Mutating an antibody Fv against a Pseudomonas XRE-family regulator

A cysteine in a loop, flanked by helices carrying both hydrophobic and charged side chains, marks this site on a Pseudomonas transcriptional regulator with an XRE-family helix-turn-helix domain.

The target sequence is MKDKGIASEVGAAIAALRKQQRLTQAQVAESINVEKETVSRIETGVISPSLARLRQIADVLGCTPADLFRPGSPDALDQAHKIVELLQGLNENERAMVVRVVGEVAGALRQRPCKEA

The starting Fv is VH: DVQLQESGPSLVKPSQTLSLTCSVTGDSISRRLWSWIRKFPGNRLEYMGYVLFTGSIAYNPSLKSRISITRDTSKNQYYLDLNSVTTEDTATYYCANNIFGYWGQGTLVTVSA VL: DIVLTQSPATLSVTPGNSVSLSCRASQSIDDLLHWYQQKSHESPRLLIKFANNLQSGIPSRFSGSGSGTDFTLSINSVETEDFGMYFCQQGFSDPRTFGGGTKLEIK

Predicted structure:
Amino acid sequence: MKDKGIASEVGAAIAALRKQQRLTQAQVAESINVEKETVSRIETGVISPSLARLRQIADVLGCTPADLFRPGSPDALDQAHKIVELLQGLNENERAMVVRVVGEVAGALRQRPCKEA
Amino acid sequence: DVQLQESGPSLVKPSQTLSLTCSVTGDSISRRLWSWIRKFPGNRLEYMGYVLFTGSIAYNPSLKSRISITRDTSKNQYYLDLNSVTTEDTATYYCANNIFGYWGQGTLVTVSA
Amino acid sequence: DIVLTQSPATLSVTPGNSVSLSCRASQSIDDLLHWYQQKSHESPRLLIKFANNLQSGIPSRFSGSGSGTDFTLSINSVETEDFGMYFCQQGFSDPRTFGGGTKLEIK
């Protein structure tokens, strides 16, 4: 098994975000003027994109370059960002309260008996 | 195909809040990057701000704290609020995803007593 | 803010001739520059993204070049439907900004 490096982690994040955006590799390739195979090789970590390329990809995906360095489930990431939206317009004390309440609810849910899936 | 449509008042009085809605069909606003752009008389374009698919927002600092961009993913709409308008805010307002070339038809908003 | 300076402000051309429109950035923006056409009473239309990538559906007589600070939109054999305003726009740094535009008009 090939060791995972930063190129593989970034490539996997690109693939996950691309799929969440409902974009094909061909659509991304067209937008940044490369062959489809180049997008495939970036996503599998075979080649590393330049920083300029990462900025192009981030714009196409509707995210920041920093989002490309975050591993994680697209669903959980989407839910976390929805919570961030709810915090817009709140002051610091109000945001801290929301975070505390979320933590209390999550804690309570973990303590209930696990339901069969 | 993706379509964007601006809606809101065409006339707003000075010191009031300009509020516009962009309705999107053919794509979800929980994906992509969605912008507000305005064109002043005299053909000057200003990028007002945008919302990322994550809900993160960027505002043009020239609009100071007057601008607010919000969205409602359940209605597939995003919004512009511009507070304390003056006659200098008279412009045609566009919603857009400019990287994919999607633009609304534009709505002229006149700020006048 | 990154200032984009477009020149000339107005360019008069006889259909069939070729033209080049300039956009100069106040600092390097790599290739994160886009070109739009806007005709009277229409919305802007994306022509070129990322300096040189022709948007799908745009005629091949349009091309873009440049990187860093100096960018060019070229129109080979201008047609009558090409007259109107042309704007460049950078996506390198917030706030994103537009150039002042070049008016392409019939000579």

Nothing here is measured in a lab: the structures are predicted, and each effect is called from the computed interface. Numbering runs sequentially along each chain. Binder residues are labelled heavy-chain or light-chain, and all others are the target's. Each variant is built on the reference, the best design so far, and compared with it.

The first variant has leucine in place of heavy-chain Phe100, a CDR-H3 residue resting on Leu23 and Val60. It loses predicted affinity and is dropped. It cannot be placed reliably on the target, so a need for the larger ring is only an inference.

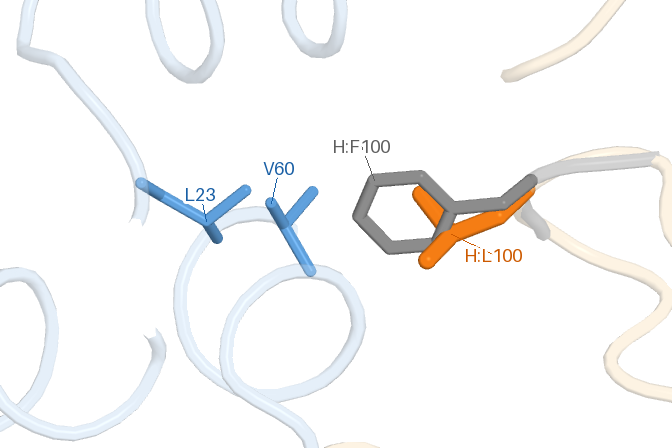
Leucine (orange) in place of heavy-chain Phe100 (gray), overlaid on the earlier pose, with target Leu23 and Val60 (blue). Each close-up shows one of several predicted models, with close polar atoms joined by dashes; the description keeps to bonds found in a majority of the models.

Next come glutamine in place of heavy-chain Leu33, which grazes Gly62, and valine in place of light-chain Gly91, which grazes Arg55 and Asp59. Computed affinity turns out higher, and this becomes the reference. The glutamine only brushes Gly62 and the valine Asp59. Heavy-chain Ile99 gains Val60, while heavy-chain Thr54 leaves His81 and light-chain Phe50 leaves Ser31. The loops may settle differently, but neither mutation can be credited alone.

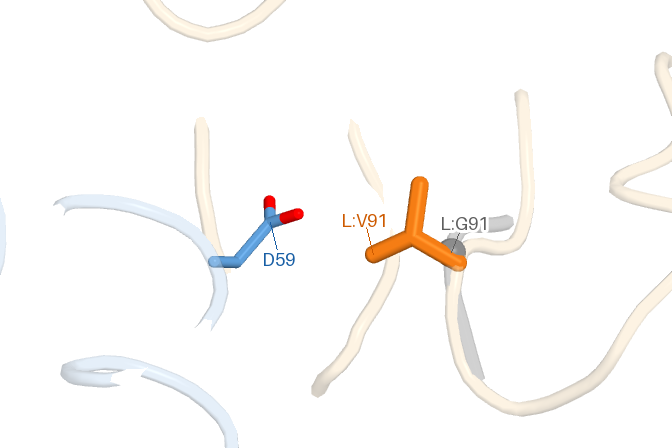
Valine in place of light-chain Gly91, with target Asp59.

In CDR-L3, light-chain Phe92 lies against Arg55. Introduce asparagine in its place and what you get is an improvement in predicted binding, which is carried forward. The asparagine hardly reaches Arg55, but the backbone of light-chain Val91 now hydrogen-bonds to that arginine, light-chain Asp30 meets Ala52, and light-chain Phe50 meets Ile32. Removing the ring may let its neighbours approach.

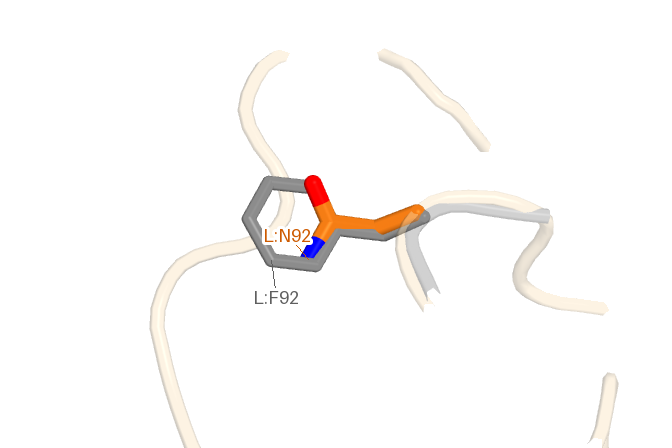
Asparagine in place of light-chain Phe92, with the old binder overlaid on the new pose.

Asparagine in place of light-chain Asp31 alters a CDR-L1 residue that hydrogen-bonds to Gln56. This variant gains modelled affinity and becomes the reference. The bond persists, so contacts don't explain the gain, though a neutral amide may be cheaper to bury than a carboxylate.

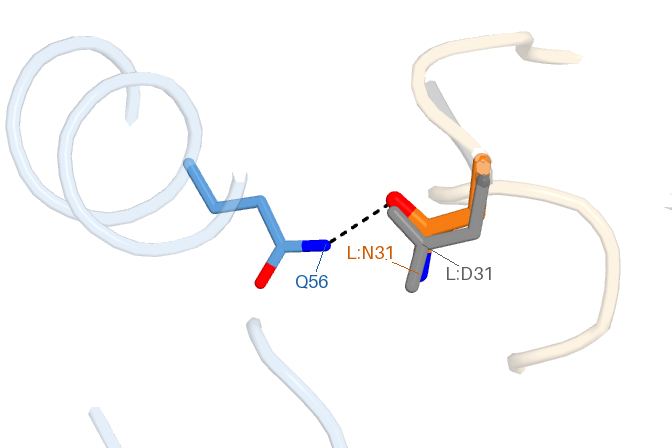
Asparagine in place of light-chain Asp31, with target Gln56.

Now take tyrosine in place of heavy-chain Phe100, which contacts Leu23, with glutamine in place of light-chain Arg96, which forms a salt bridge to Asp59 close to Arg55. Predicted affinity turns out much lower, and the reference stays. The tyrosine hydrogen-bonds to the Val60 backbone, the glutamine finds no stable partner, and heavy-chain Ile99 leaves Asp59 and Val60. The lost bridge, a hydroxyl in a hydrophobic patch, or both could be responsible.

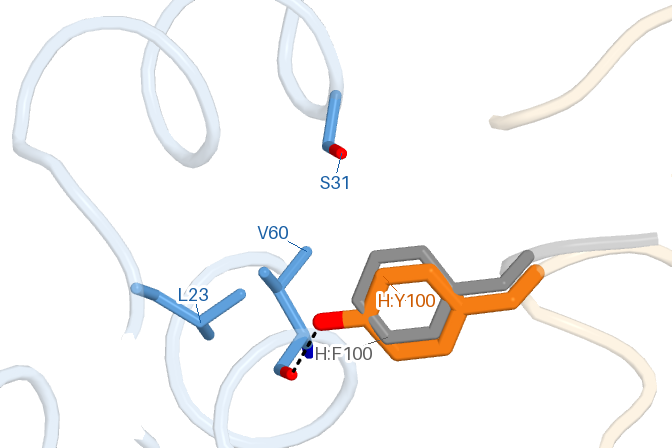
Tyrosine in place of heavy-chain Phe100, with target Leu23, Ser31 and Val60.

Put threonine in place of light-chain Asn52, a CDR-L2 residue skimming Asn33, and you get no real shift in predicted binding. The threonine is just as peripheral, which probably explains the tolerance, and it is not kept.

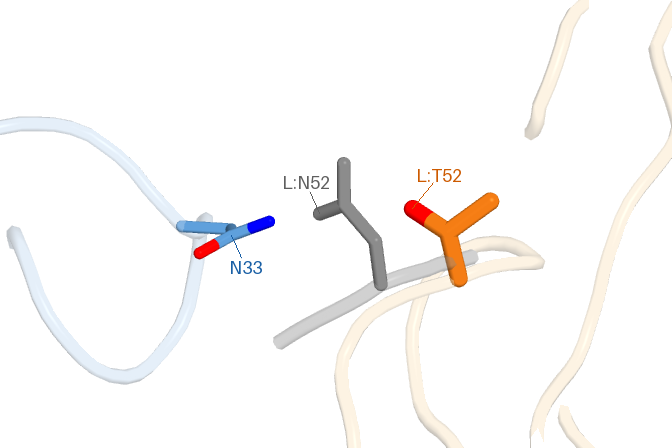
Threonine in place of light-chain Asn52, with target Asn33.

Alanine in place of heavy-chain Leu52 trims a CDR-H2 side chain that sits on Cys63. The variant roughly keeps its computed affinity, leaving the reference unchanged. Alanine still reaches Cys63, whose backbone now bonds to heavy-chain Gln33, while heavy-chain Tyr50 gains Thr64 and heavy-chain Phe53 gains Leu61. These neighbours may make up for the lost bulk.

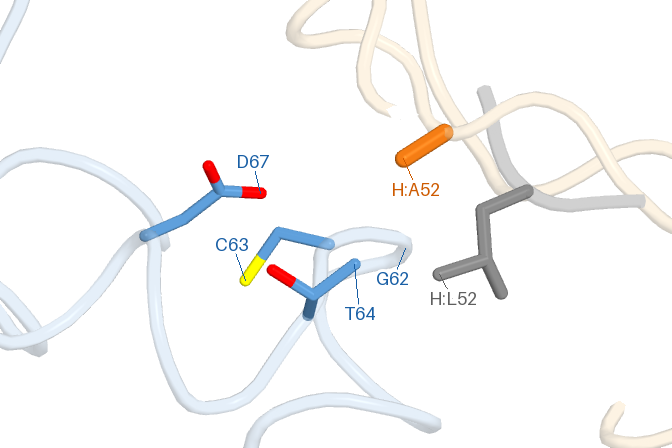
Alanine in place of heavy-chain Leu52, with target Gly62, Cys63, Thr64 and Asp67.

Light-chain Leu32, in CDR-L1, nestles against Ala52, Arg55 and Gln56. With isoleucine in its place, modelled affinity turns out much lower, so leucine stays. Isoleucine holds on to Gln56 alone. Branching nearer the backbone apparently spoils the fit against this helix, even with the same size and similar hydrophobicity.

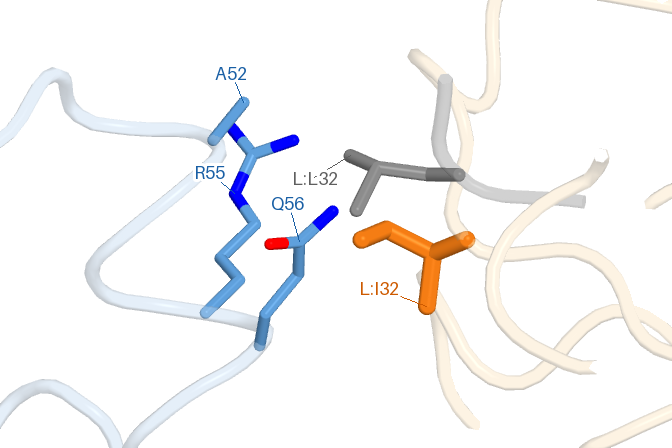
Isoleucine in place of light-chain Leu32, with target Ala52, Arg55 and Gln56.

Introduce arginine in place of light-chain Val91, whose backbone bonds to Arg55, and you get a decline in predicted binding. The new side chain forms a salt bridge with Asp59 and other bridges appear, but the backbone bond goes, light-chain Leu32 loses Ala52, and light-chain Lys49 loses its bond to Ser31. Accommodating a long side chain may cost more than the charge pairs return, and valine stays.

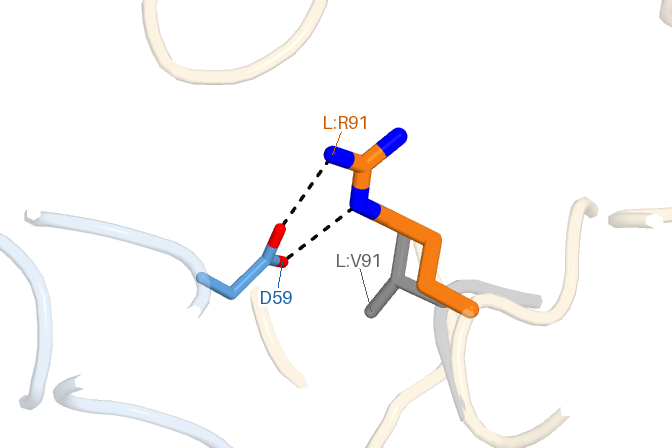
Arginine in place of light-chain Val91, with target Asp59.

Another variant combines lysine in place of heavy-chain Leu52, on Cys63, with proline in place of light-chain Ser56, marginally in contact with Glu30. It loses predicted affinity and is set aside. Lysine lies on Thr64 instead of Cys63, while proline stays at the fringe of Glu30. The added charge and the stiffer backbone cannot be separated as causes.

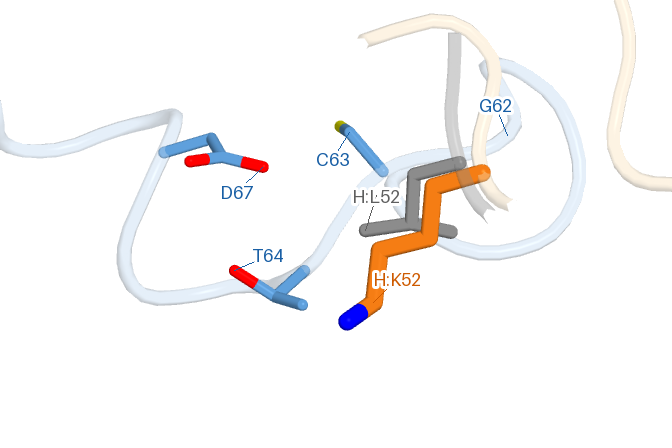
Lysine in place of heavy-chain Leu52, with target Gly62, Cys63, Thr64 and Asp67.

Light-chain Asn53, in CDR-L2, hydrogen-bonds to the backbone of Glu30 and Ser31 and leans on Asn33. With phenylalanine in its place, computed affinity turns out lower, so asparagine remains. The ring covers the same residues without those bonds, and heavy-chain Phe100 loses Leu23. This stretch of backbone seems to prefer a polar partner.

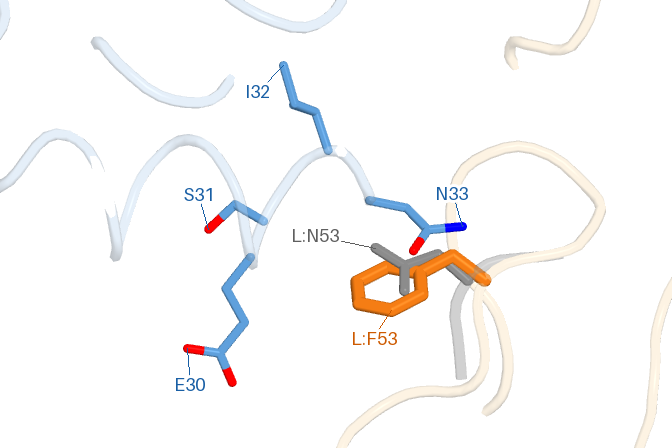
Phenylalanine in place of light-chain Asn53, with target Glu30, Ser31, Ile32 and Asn33.

Heavy-chain Arg31 lies against Gln21 and the like-charged Arg22, and light-chain Arg96 pairs with Asp59. Introduce isoleucine in place of the former and tyrosine in place of the latter, and you get a steep decline in predicted binding, so neither is kept. Isoleucine retains Gln21 and tyrosine hydrogen-bonds to Arg55. Despite the relief from like charges, the Asp59 bridge is again missing, a likely cause that no variant isolates.

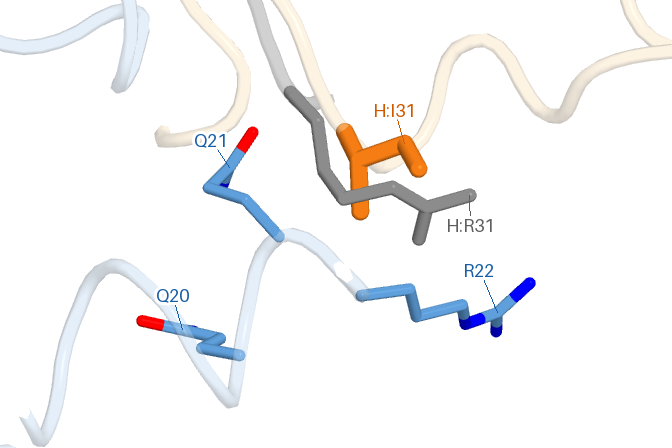
Isoleucine in place of heavy-chain Arg31, with target Gln20, Gln21 and Arg22.

Leucine in place of light-chain Val91 returns to the residue whose backbone bonds to Arg55. This variant loses modelled affinity and is dropped. That bond survives, while light-chain Lys49 trades its Ser31 hydrogen bond for a bridge to Glu30. Arginine here brings the same trade, suggesting that longer side chains nudge the light chain out of position.

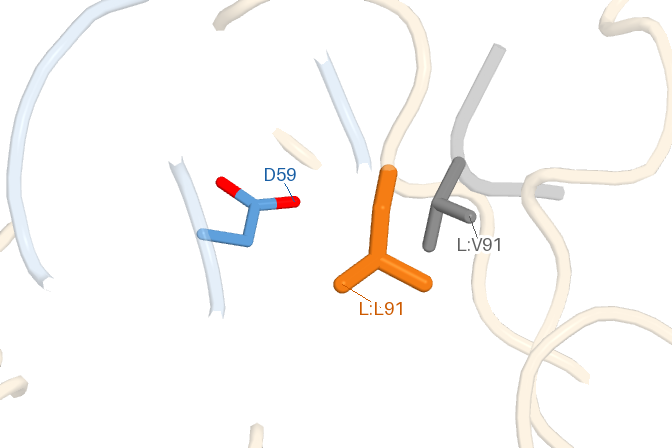
Leucine in place of light-chain Val91, with target Asp59.

With phenylalanine in place of heavy-chain Ile99, which covers Asp59 and Val60 from CDR-H3, predicted affinity turns out lower, and isoleucine stays. The ring keeps those contacts and adds Ser31, but light-chain Leu32 loses Ala52. The extra bulk may prop the interface apart.

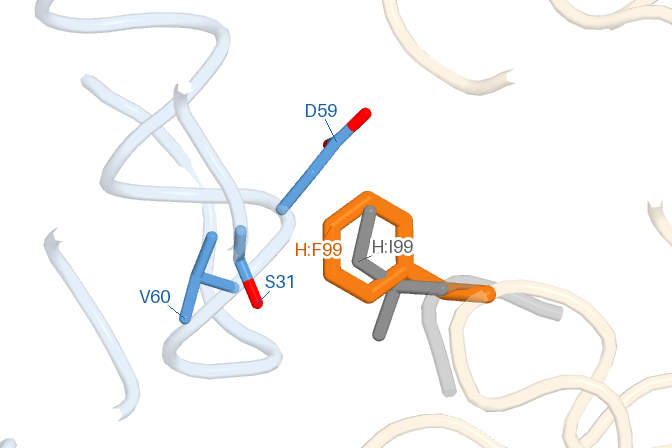
Phenylalanine in place of heavy-chain Ile99, with target Ser31, Asp59 and Val60.

Put arginine in place of heavy-chain Ser30, a CDR-H1 residue with no lasting target contact, and you get essentially no shift in computed binding. Arginine finds no partner either, presumably facing solvent, and the reference stands.

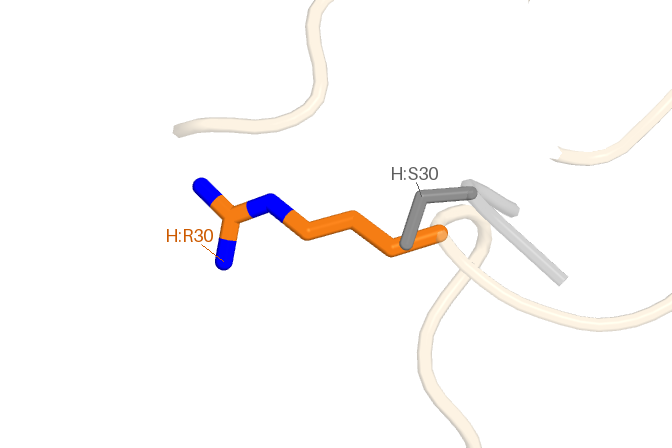
Arginine in place of heavy-chain Ser30.

Leucine in place of heavy-chain Phe53 changes a CDR-H2 residue lodged among Leu17, Gln20, Gln21, Gly62 and Cys63. The variant loses predicted affinity and is not kept. Leucine holds Gly62 and Cys63, adding a backbone hydrogen bond to the glycine, but misses the helix, and heavy-chain Arg32 loses its backbone's bond to Gln21. The ring's reach probably lets it span helix and loop.

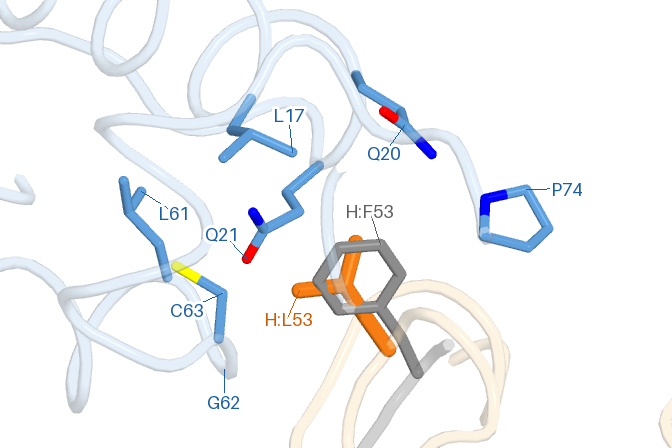
Leucine in place of heavy-chain Phe53, with target residues including Leu17, Gln20, Gln21, Gly62 and Cys63.

With lysine in place of heavy-chain Ser30, which has no steady partner, modelled affinity turns out about unchanged. Lysine also stays clear of the target, consistent with a position outside the interface, and serine is retained.

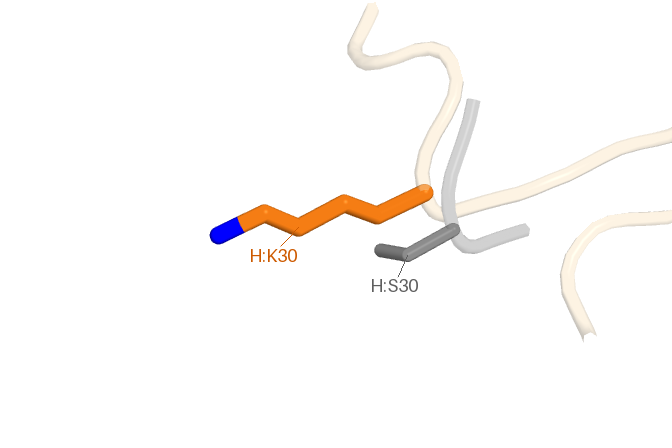
Lysine in place of heavy-chain Ser30.

Light-chain Lys49, in the framework, touches and hydrogen-bonds to Ser31, while light-chain Asn53 bonds to the backbone of Glu30 and Ser31. Introduce histidine in place of the lysine and threonine in place of the asparagine, and you get a large decline in predicted binding. Histidine bonds to the Ser31 backbone instead, threonine merely rests on Asn33, and heavy-chain Ile99 loses Val60. The disrupted polar network is the likely reason, with each mutation's share unknown, and neither is kept.

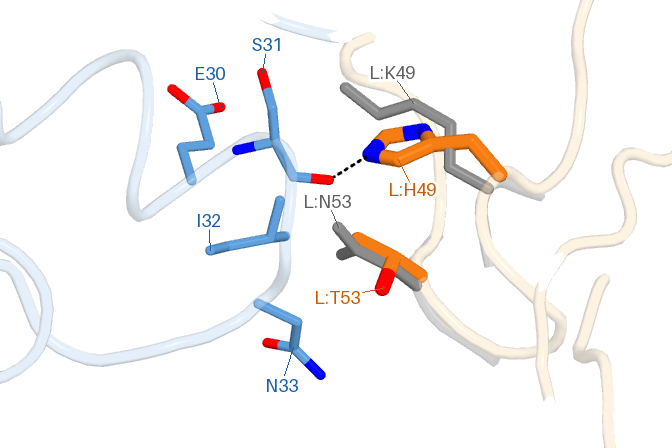
Histidine in place of light-chain Lys49 and threonine in place of light-chain Asn53, with target Glu30, Ser31, Ile32 and Asn33.

The best design overall is the fourth variant, carrying heavy-chain Gln33 and light-chain Asn31, Val91 and Asn92. It is predicted to bind far better than the start, with moderate confidence in the modelled interface.

Its sequence is VH: DVQLQESGPSLVKPSQTLSLTCSVTGDSISRRQWSWIRKFPGNRLEYMGYVLFTGSIAYNPSLKSRISITRDTSKNQYYLDLNSVTTEDTATYYCANNIFGYWGQGTLVTVSA VL: DIVLTQSPATLSVTPGNSVSLSCRASQSIDNLLHWYQQKSHESPRLLIKFANNLQSGIPSRFSGSGSGTDFTLSINSVETEDFGMYFCQQVNSDPRTFGGGTKLEIK

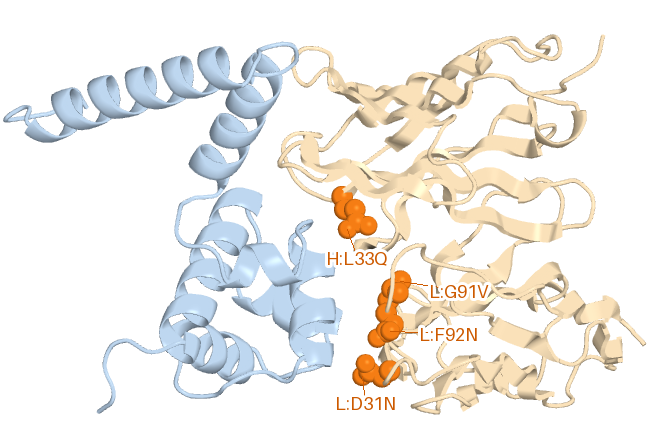
The final complex, with the target pale blue, the binder pale orange and side chains that differ from the start as orange spheres.

For this target, the predictions favor a hydrophobic grip from the heavy chain: heavy-chain Phe53 between the Leu17 helix and the Cys63 loop, heavy-chain Phe100 on Leu23, and heavy-chain Ile99 on Asp59 and Val60. Along the Arg55 helix they favor light-chain Leu32, a compact light-chain Val91, neutral amides at light-chain positions 31 and 92, and probably light-chain Arg96 opposite Asp59. Around Ser31 they favor hydrogen-bond donors, namely light-chain Asn53 and perhaps light-chain Lys49.

The predictions tolerate the mutations tried at heavy-chain Ser30 and light-chain Asn52, as well as alanine in place of heavy-chain Leu52. They argue against shrinking those heavy-chain phenylalanines to leucine, moving the branch of light-chain Leu32, enlarging light-chain Val91 or heavy-chain Ile99, and trading hydrogen bonds near Ser31 for hydrophobic bulk.